# Shaping a minibinder for a Croceimicrobium YceI-like protein

The target is a lipid/polyisoprenoid-binding YceI-like domain-containing protein from Croceimicrobium, possibly a single domain of it.

Target sequence: MRKYLLWALVPLFMACQNTVQDKGQKLSFAMSGDMLFAGSNTLQGAGEINLQNLAENIDVKVDAIKSVKVSAAKVGLSPDHQKFTESVLLQVLSNNVEMASIGTLNPVPESGTLELSLAEDVDLKPYLEDDGMTWVLDINISEDYMDVMPAKGEVQLIIDYIDSK

The site spans several strands and their adjoining loops, mixing hydrophobic and polar side chains with exposed backbone. The binder is an 83-residue helical protein that meets it with helices 1 and 4.

Starting binder: SYELYMRVLGLVRQVESAAGPNERLDELAEAAYGASLEELRDRAKEAIEAIKNDPNLSGKARKLFVHKGELILALIEEEIANQ

Predicted starting complex, target first:
Amino acid sequence: MRKYLLWALVPLFMACQNTVQDKGQKLSFAMSGDMLFAGSNTLQGAGEINLQNLAENIDVKVDAIKSVKVSAAKVGLSPDHQKFTESVLLQVLSNNVEMASIGTLNPVPESGTLELSLAEDVDLKPYLEDDGMTWVLDINISEDYMDVMPAKGEVQLIIDYIDSK
Amino acid sequence: SYELYMRVLGLVRQVESAAGPNERLDELAEAAYGASLEELRDRAKEAIEAIKNDPNLSGKARKLFVHKGELILALIEEEIANQ
């Protein structure tokens, strides 16, 4: 039997459901670390927002959300810290989902925005629906910094969901 | 050496706010004072494997400690390459 018989049934089923994209949501988060020596270091911060929170923000049921893709990501460092930061890698993990890369920037410019080059097909839904979501920023720095180094993260989202109305 | 000890301690401390302390990583940092680089490399590999197999760690803590163990191992391997 040819595949398009199965394909024809699938489109009819999907025509009863409206898949919609929301592009207006972002996640903003804080990360920090201290005792940073020149070379590789890690900053991290807790994920504060979960999938239920996103569902409420766009006024849908949580089980209607099918994916939460990253469309842009950026990192904020103070100007002084940015001058000695050579590269950044933003990652995410949770209790039951393995660490994944979100994006990287190498080299980091001496000034201006750290707009990350995104990893392919980053979907945050598994992390957002799990416990212990954690943002991890690996940085490579050219000089020691012994005080607390704060960093900000921001990811722009594309949320695919089923709209039953 | 003291410098290596401080660098390893820094890496270990960087996840304590999220995952708490880890005895295996603390012992690795302490060993950096006196152990050879090759001994530290072997101990880092052992600590990483023990953390991976520790049933008492939460999934978050396990992942963060493995990540730091691997960064510590990379630091030690760089030091070996530069000696």

Each round mutates the template, meaning the best design so far. All structures and outcomes here are model predictions, untested by experiment.

## 1. Leu64 to His

This helix 4 mutation scores far below the template. Binder Leu64 rests against target Leu93, whereas the histidine variant has no reliable binding pose. A polar ring is probably a poor substitute in this hydrophobic contact.

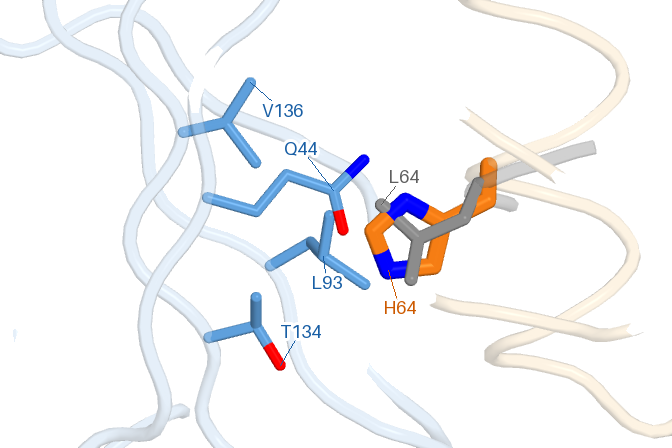
Leu64 to His, with the old side chain gray, the new one orange, and target Gln44, Leu93, Thr134 and Val136 blue. Only one of the repeated predictions is pictured each time, with dashes for its possible hydrogen bonds; the text follows the consensus of the predictions, so the two can differ.

## 2. Gln14 to Arg and Val15 to Ile

The pair greatly underperforms in silico. On helix 1, binder Gln14 hydrogen-bonds to target Asn41 and the backbone of Asp34, Met35 and Thr42, while binder Val15 grazes target Gln44. The variant cannot be placed confidently. Arginine may be too long for that polar network, though either mutation could be responsible.

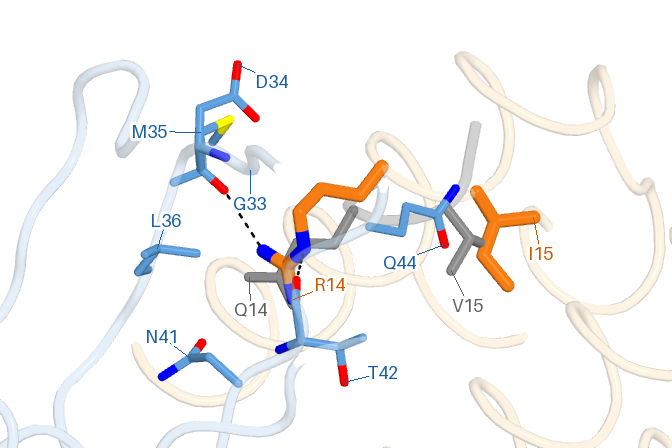
Gln14 to Arg and Val15 to Ile, near target Asp34, Met35, Asn41, Thr42 and Gln44.

## 3. Met6 to His and Lys68 to Glu

Binding is predicted to be much weaker. Binder Met6 on helix 1 lies against target Phe37, and binder Lys68 on helix 4 hydrogen-bonds to target Thr42. No dependable pose remains, perhaps because one mutation weakens hydrophobic packing or because the other removes a hydrogen-bond donor.

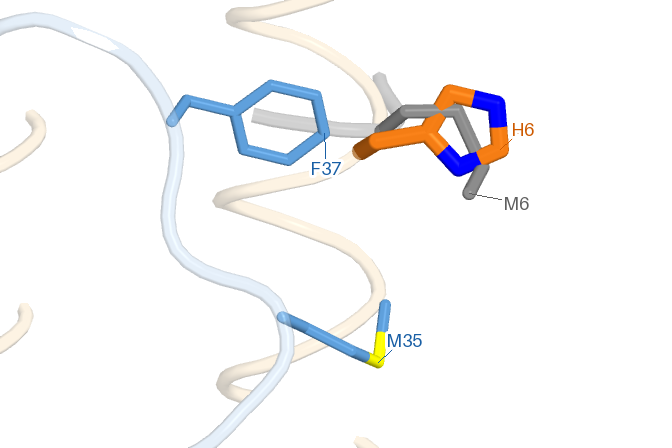
Met6 to His, beside target Met35 and Phe37.

## 4. Gly59 to Thr

By the model, this variant is far less likely to bind. Binder Gly59, early in helix 4, only brushes target Asn95, yet threonine leaves the pose uncertain. A branched side chain may crowd the target loop or disturb the start of the helix.

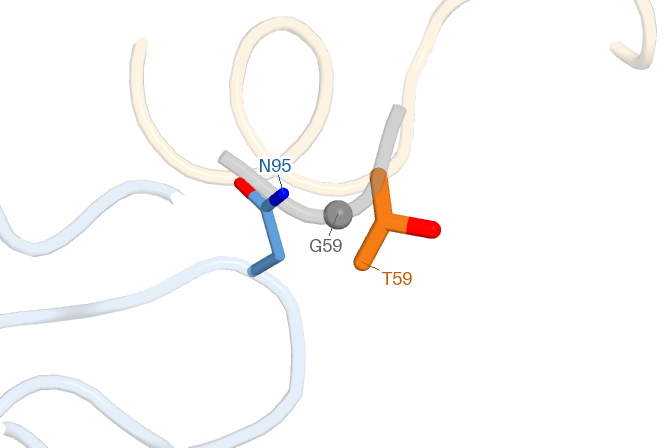
Gly59 to Thr, beside target Asn95.

## 5. Arg7 to Lys and Ala18 to Pro

These helix 1 mutations score far below the template. Binder Arg7 leans on target Phe37 and hydrogen-bonds to the Ala38 backbone, while binder Ala18 touches target Gln44. No convincing complex emerges. Lysine lacks arginine's flat hydrogen-bonding group and proline tends to break helices, so either could do the damage.

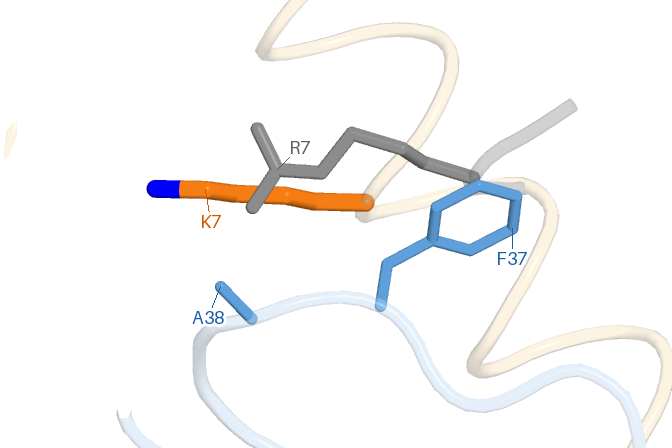
Arg7 to Lys, beside target Phe37 and Ala38.

## 6. Val8 to Ile

The variant outperforms the template in silico and replaces it. Neither side chain at this helix 1 position touches the target consistently, so contacts do not explain the gain.

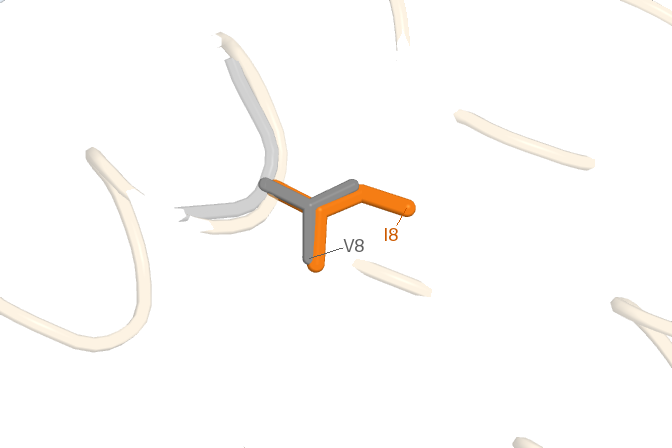
Val8 to Ile, with no target residue near enough to draw.

## 7. Ala50 to Phe and Leu71 to Lys

This pair is predicted to bind much more tightly, and both mutations join the template. On helix 4, binder Leu71 only skims target Thr42 and Asp138, but lysine forms a salt bridge with Asp138. That charge pairing is a plausible cause, although its effect is not separated from that of binder Phe50 on helix 3, which, like the alanine before it, makes no lasting target contact.

The interface also shifts. Binder Glu3 now meets target Phe37, binder Arg7 bonds to the target's Ser40 backbone, and binder Leu64 reaches target Gln44. Binder Leu9 leaves target Met35, and binder Gln14 loses its bonds to the target backbone at Asp34 and Met35.

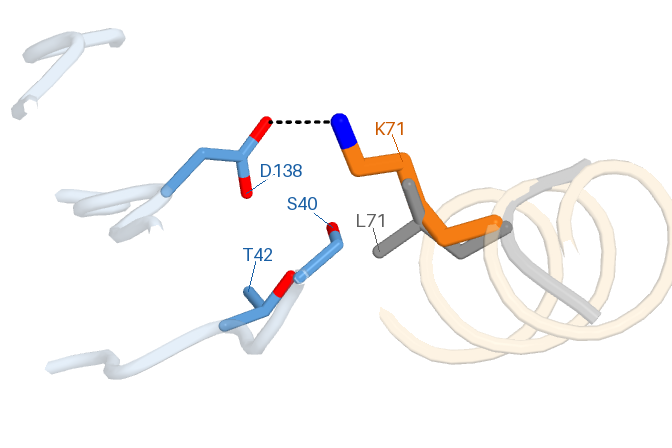
Leu71 to Lys, near target Ser40, Thr42 and Asp138.

## 8. Met6 to Phe and Arg7 to Ser

Together these are expected to reduce affinity sharply. Both original binder residues press against target Phe37, and the arginine also bonds to the target backbone at Ala38 and Ser40. The variant has no trustworthy pose. Serine is probably too short for those bonds, and phenylalanine may fit less readily than flexible methionine.

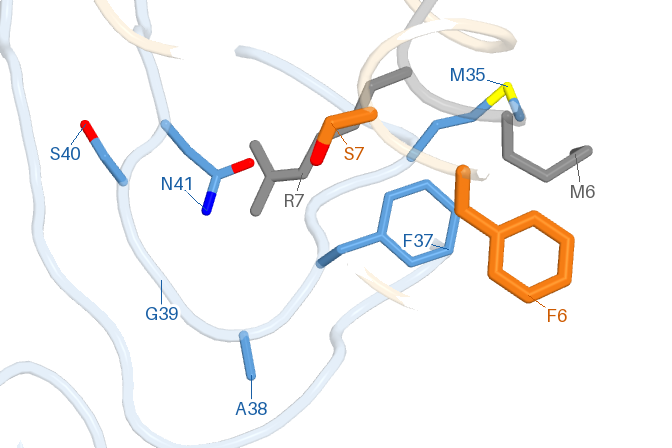
Met6 to Phe and Arg7 to Ser, near target Met35, Phe37, Ala38 and Ser40.

## 9. Leu64 to Ala

Alanine scores far below the template. Binder Leu64 now nestles against target Gln44 and Val136, and trimming it leaves no reliable pose. Being nonpolar seems insufficient here without the bulk to reach the target.

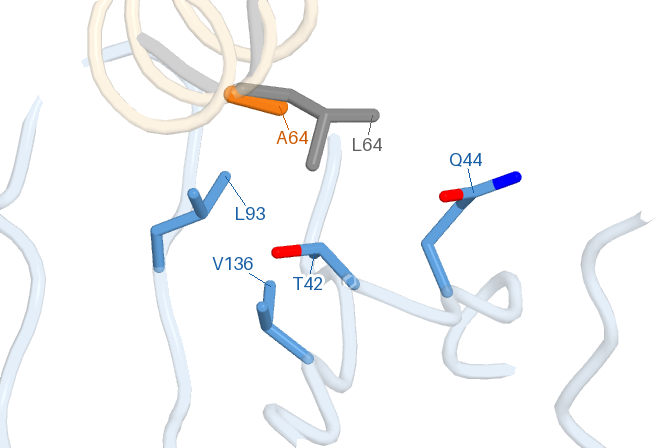
Leu64 to Ala, overlaid on the template's pose, near target Gln44, Leu93 and Val136.

## 10. Lys63 to Ser and Leu64 to Glu

The model rates this pair far less likely to bind. Binder Lys63 on helix 4 stretches along target Leu93, Val97 and Glu98 and bonds to the Asn95 backbone. The variant cannot be positioned with confidence. Serine presumably lacks that reach, while glutamate would bring a charge beside hydrophobic target Val136.

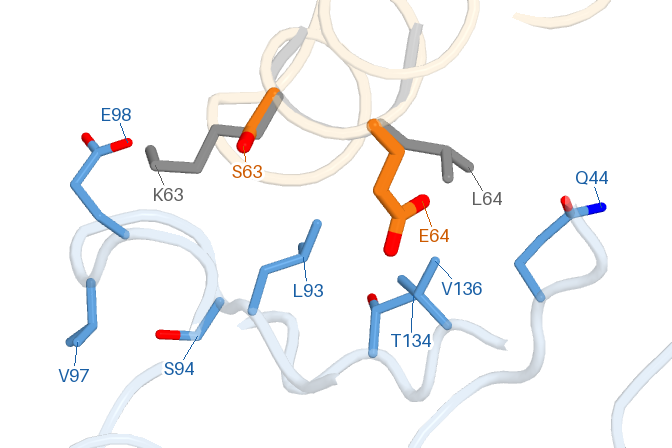
Lys63 to Ser and Leu64 to Glu, overlaid on the template's pose, near target Gln44, Leu93, Val97, Glu98 and Val136.

## 11. Gly10 to Asn and Lys60 to Ala

These mutations are expected to enhance affinity, and both enter the template. Binder Asn10 on helix 1 lightly touches target Met35 and Phe37, where glycine has no steady contact. On helix 4, binder Ala60 keeps the backbone hydrogen bond to target Asn95 and the packing against Asn95 and Gly132, and adds Ser94. Binder Lys63 also gains a bond to the target's Ser94 backbone. Alanine may let the helix settle closer, but neither mutation is tested alone.

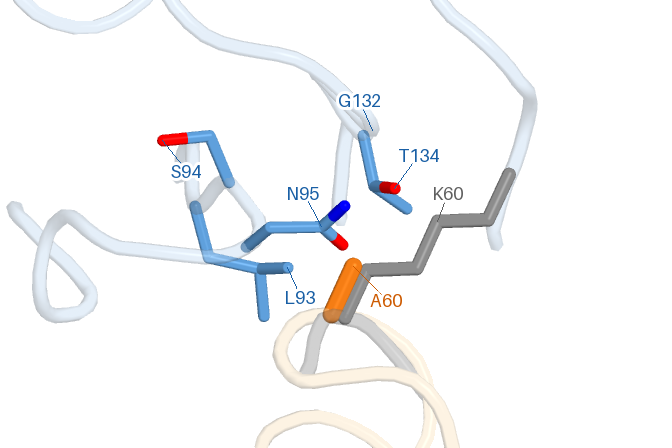
Lys60 to Ala, near target Ser94, Asn95 and Gly132.

## 12. Ala60 to Gly and Leu64 to Phe

In silico, the pair underperforms by a wide margin. Binder Gly60 retains the backbone bond to target Asn95 but loses alanine's packing. Binder Phe64 touches target Thr42 as well as Gln44 and Val136, yet binder Lys63 leaves target Leu93 and binder Lys68 loses its bond to target Gln44. The ring may displace its neighbours, or glycine may loosen the helix.

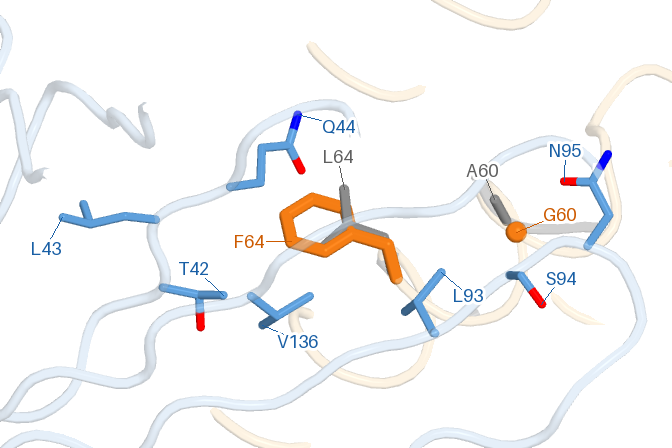
Ala60 to Gly and Leu64 to Phe, near target Thr42, Gln44, Asn95 and Val136.

## 13. His67 to Asn and Leu75 to Ser

Much weaker binding is predicted for these helix 4 mutations. Binder His67 contacts target Met99 and hydrogen-bonds to Asp138, while the shorter asparagine keeps only Met99. Binder Ser75 gives up leucine's faint contact with target Ser40. Losing the Asp138 bond may matter, despite a new one between binder Arg7 and target Asn41.

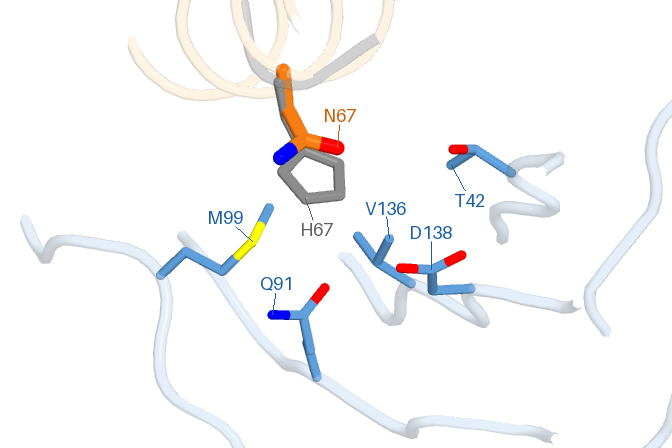
His67 to Asn, near target Met99 and Asp138.

## 14. Arg7 to Gln and Ser58 to Met

The variant scores far below the template. Binder Gln7 still lies against target Phe37 but loses arginine's bonds to the backbone of Phe37, Ala38 and Ser40, a likely cost. In a binder loop, Met58 loses serine's glancing contact with target Asn95. Binder Glu3 also comes near the like-charged target Asp144, and a new salt bridge from binder Lys63 to target Glu98 does not rescue the design.

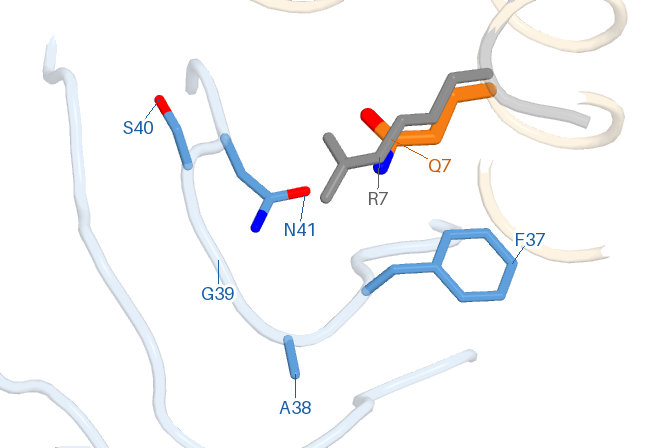
Arg7 to Gln, near target Phe37, Ala38 and Ser40.

## 15. Glu3 to Asp

Predicted affinity is essentially unchanged, so the template keeps Glu3. Both acidic side chains reach target Phe37 from helix 1, suggesting some tolerance for length here.

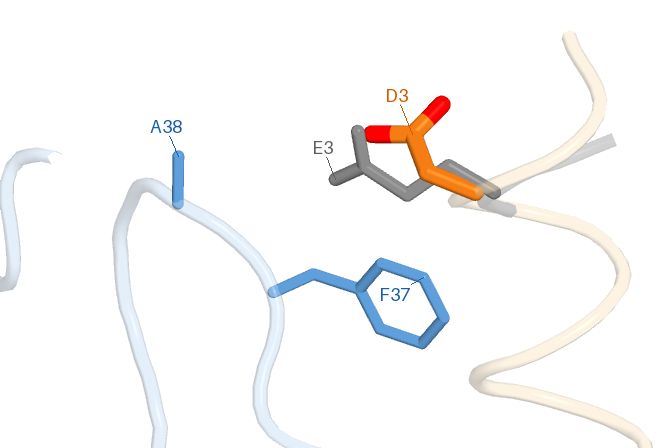
Glu3 to Asp, beside target Phe37 and Ala38.

## 16. Gly59 to Asp and His67 to Trp

This pair is expected to reduce affinity greatly. Binder Asp59 rests on target Asn95, and binder Trp67 keeps histidine's contacts while adding target Gln91. However, binder Lys63 trades its packing along target Leu93, Val97 and Glu98 for a bond to the Val97 backbone. Added bulk at either position may shift helix 4 unfavourably.

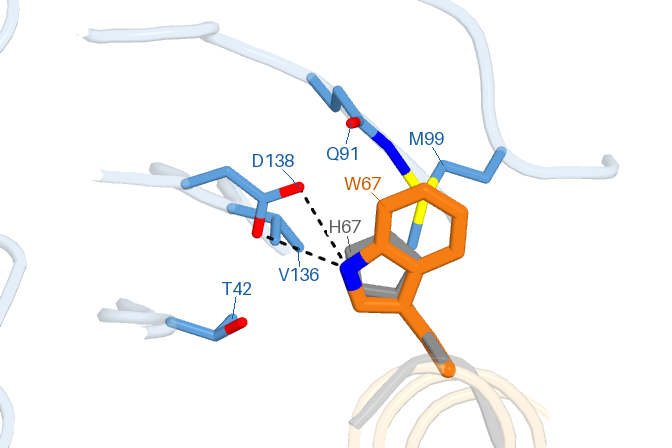
His67 to Trp, near target Gln91, Met99 and Asp138.

## 17. Leu64 to Glu and Lys68 to Arg

Binding becomes far less likely, by the model. Binder Leu64 covers target Gln44 and Val136, while binder Lys68 touches target Thr42 and bonds to Gln44. No credible pose survives. Arginine preserves the positive charge, so the earlier results at position 64 make glutamate the stronger suspect.

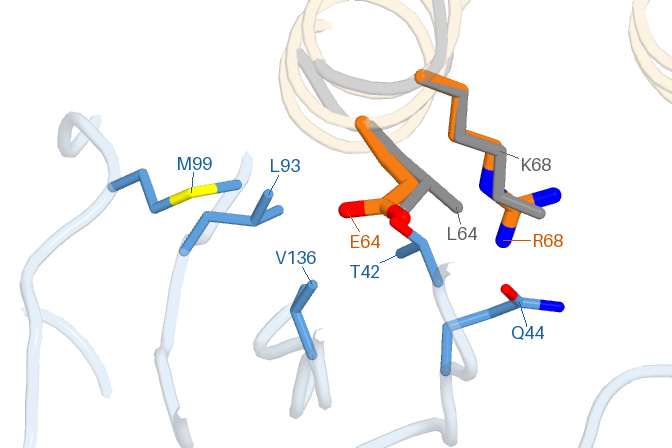
Leu64 to Glu and Lys68 to Arg, overlaid on the template's pose, near target Thr42, Gln44 and Val136.

## 18. Glu3 to Arg and Arg7 to Ile

The pair scores below the template. Both new binder residues contact target Phe37, and binder Lys71 gains a bond to target Ser40. Isoleucine's side chain cannot hydrogen-bond to the target backbone, however, and an arginine at position 3 does not take over those bonds, which may explain the decline.

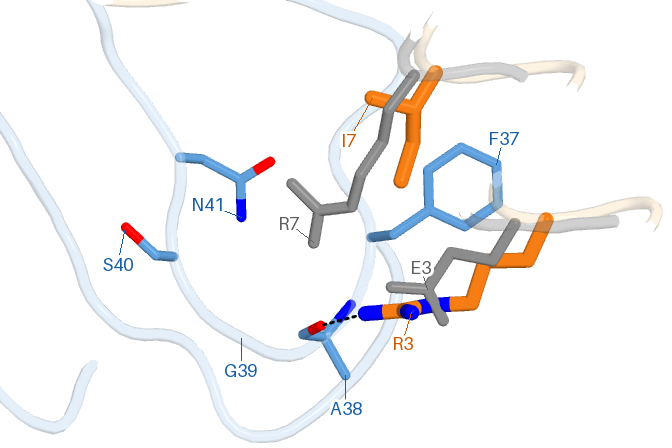
Glu3 to Arg and Arg7 to Ile, near target Phe37, Ala38 and Ser40.

## What this target wants from a binder

The best design comes from round 11 and scores far above the start, with a confidently predicted interface. It carries Val8 to Ile, Gly10 to Asn, Ala50 to Phe, Lys60 to Ala and Leu71 to Lys.

Final binder: SYELYMRILNLVRQVESAAGPNERLDELAEAAYGASLEELRDRAKEAIEFIKNDPNLSGAARKLFVHKGEKILALIEEEIANQ

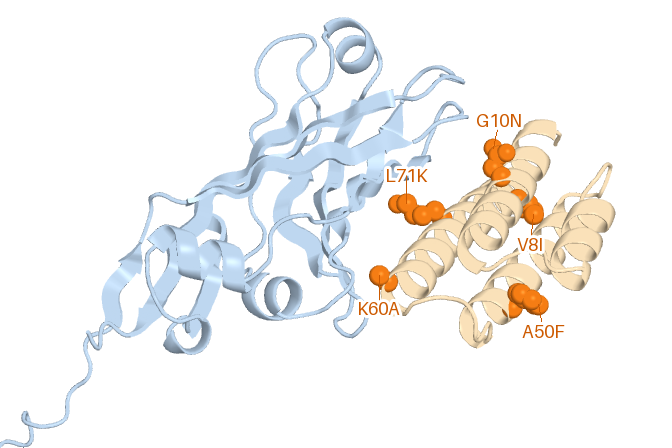
The final complex, with the target pale blue, the binder pale orange and side chains that differ from the start as orange spheres.

On helix 1, the predictions favor packing around target Phe37 from binder Met6, Arg7 and either Glu or Asp at position 3. Arg7 also donates hydrogen bonds to the target backbone. Every variant replacing it scores lower, though each carries a second mutation.

On helix 4, they favor a small alanine at 60 against target Ser94 and Asn95, a long lysine at 63 along target Leu93, Val97 and Glu98, and a medium-sized hydrophobic leucine at 64 against target Gln44 and Val136. Polar partners complete this face: binder Lys68 bonds to target Gln44, while binder His67 and Lys71 engage target Asp138 through a hydrogen bond and a salt bridge.

The clearest things to avoid, from single mutations, are a small or polar residue at binder position 64 and threonine in place of Gly59. Paired mutations also argue against shortening Lys63 or placing bulky aromatics at 64 and 67, where new contacts come with the loss of existing ones and lower predicted affinity.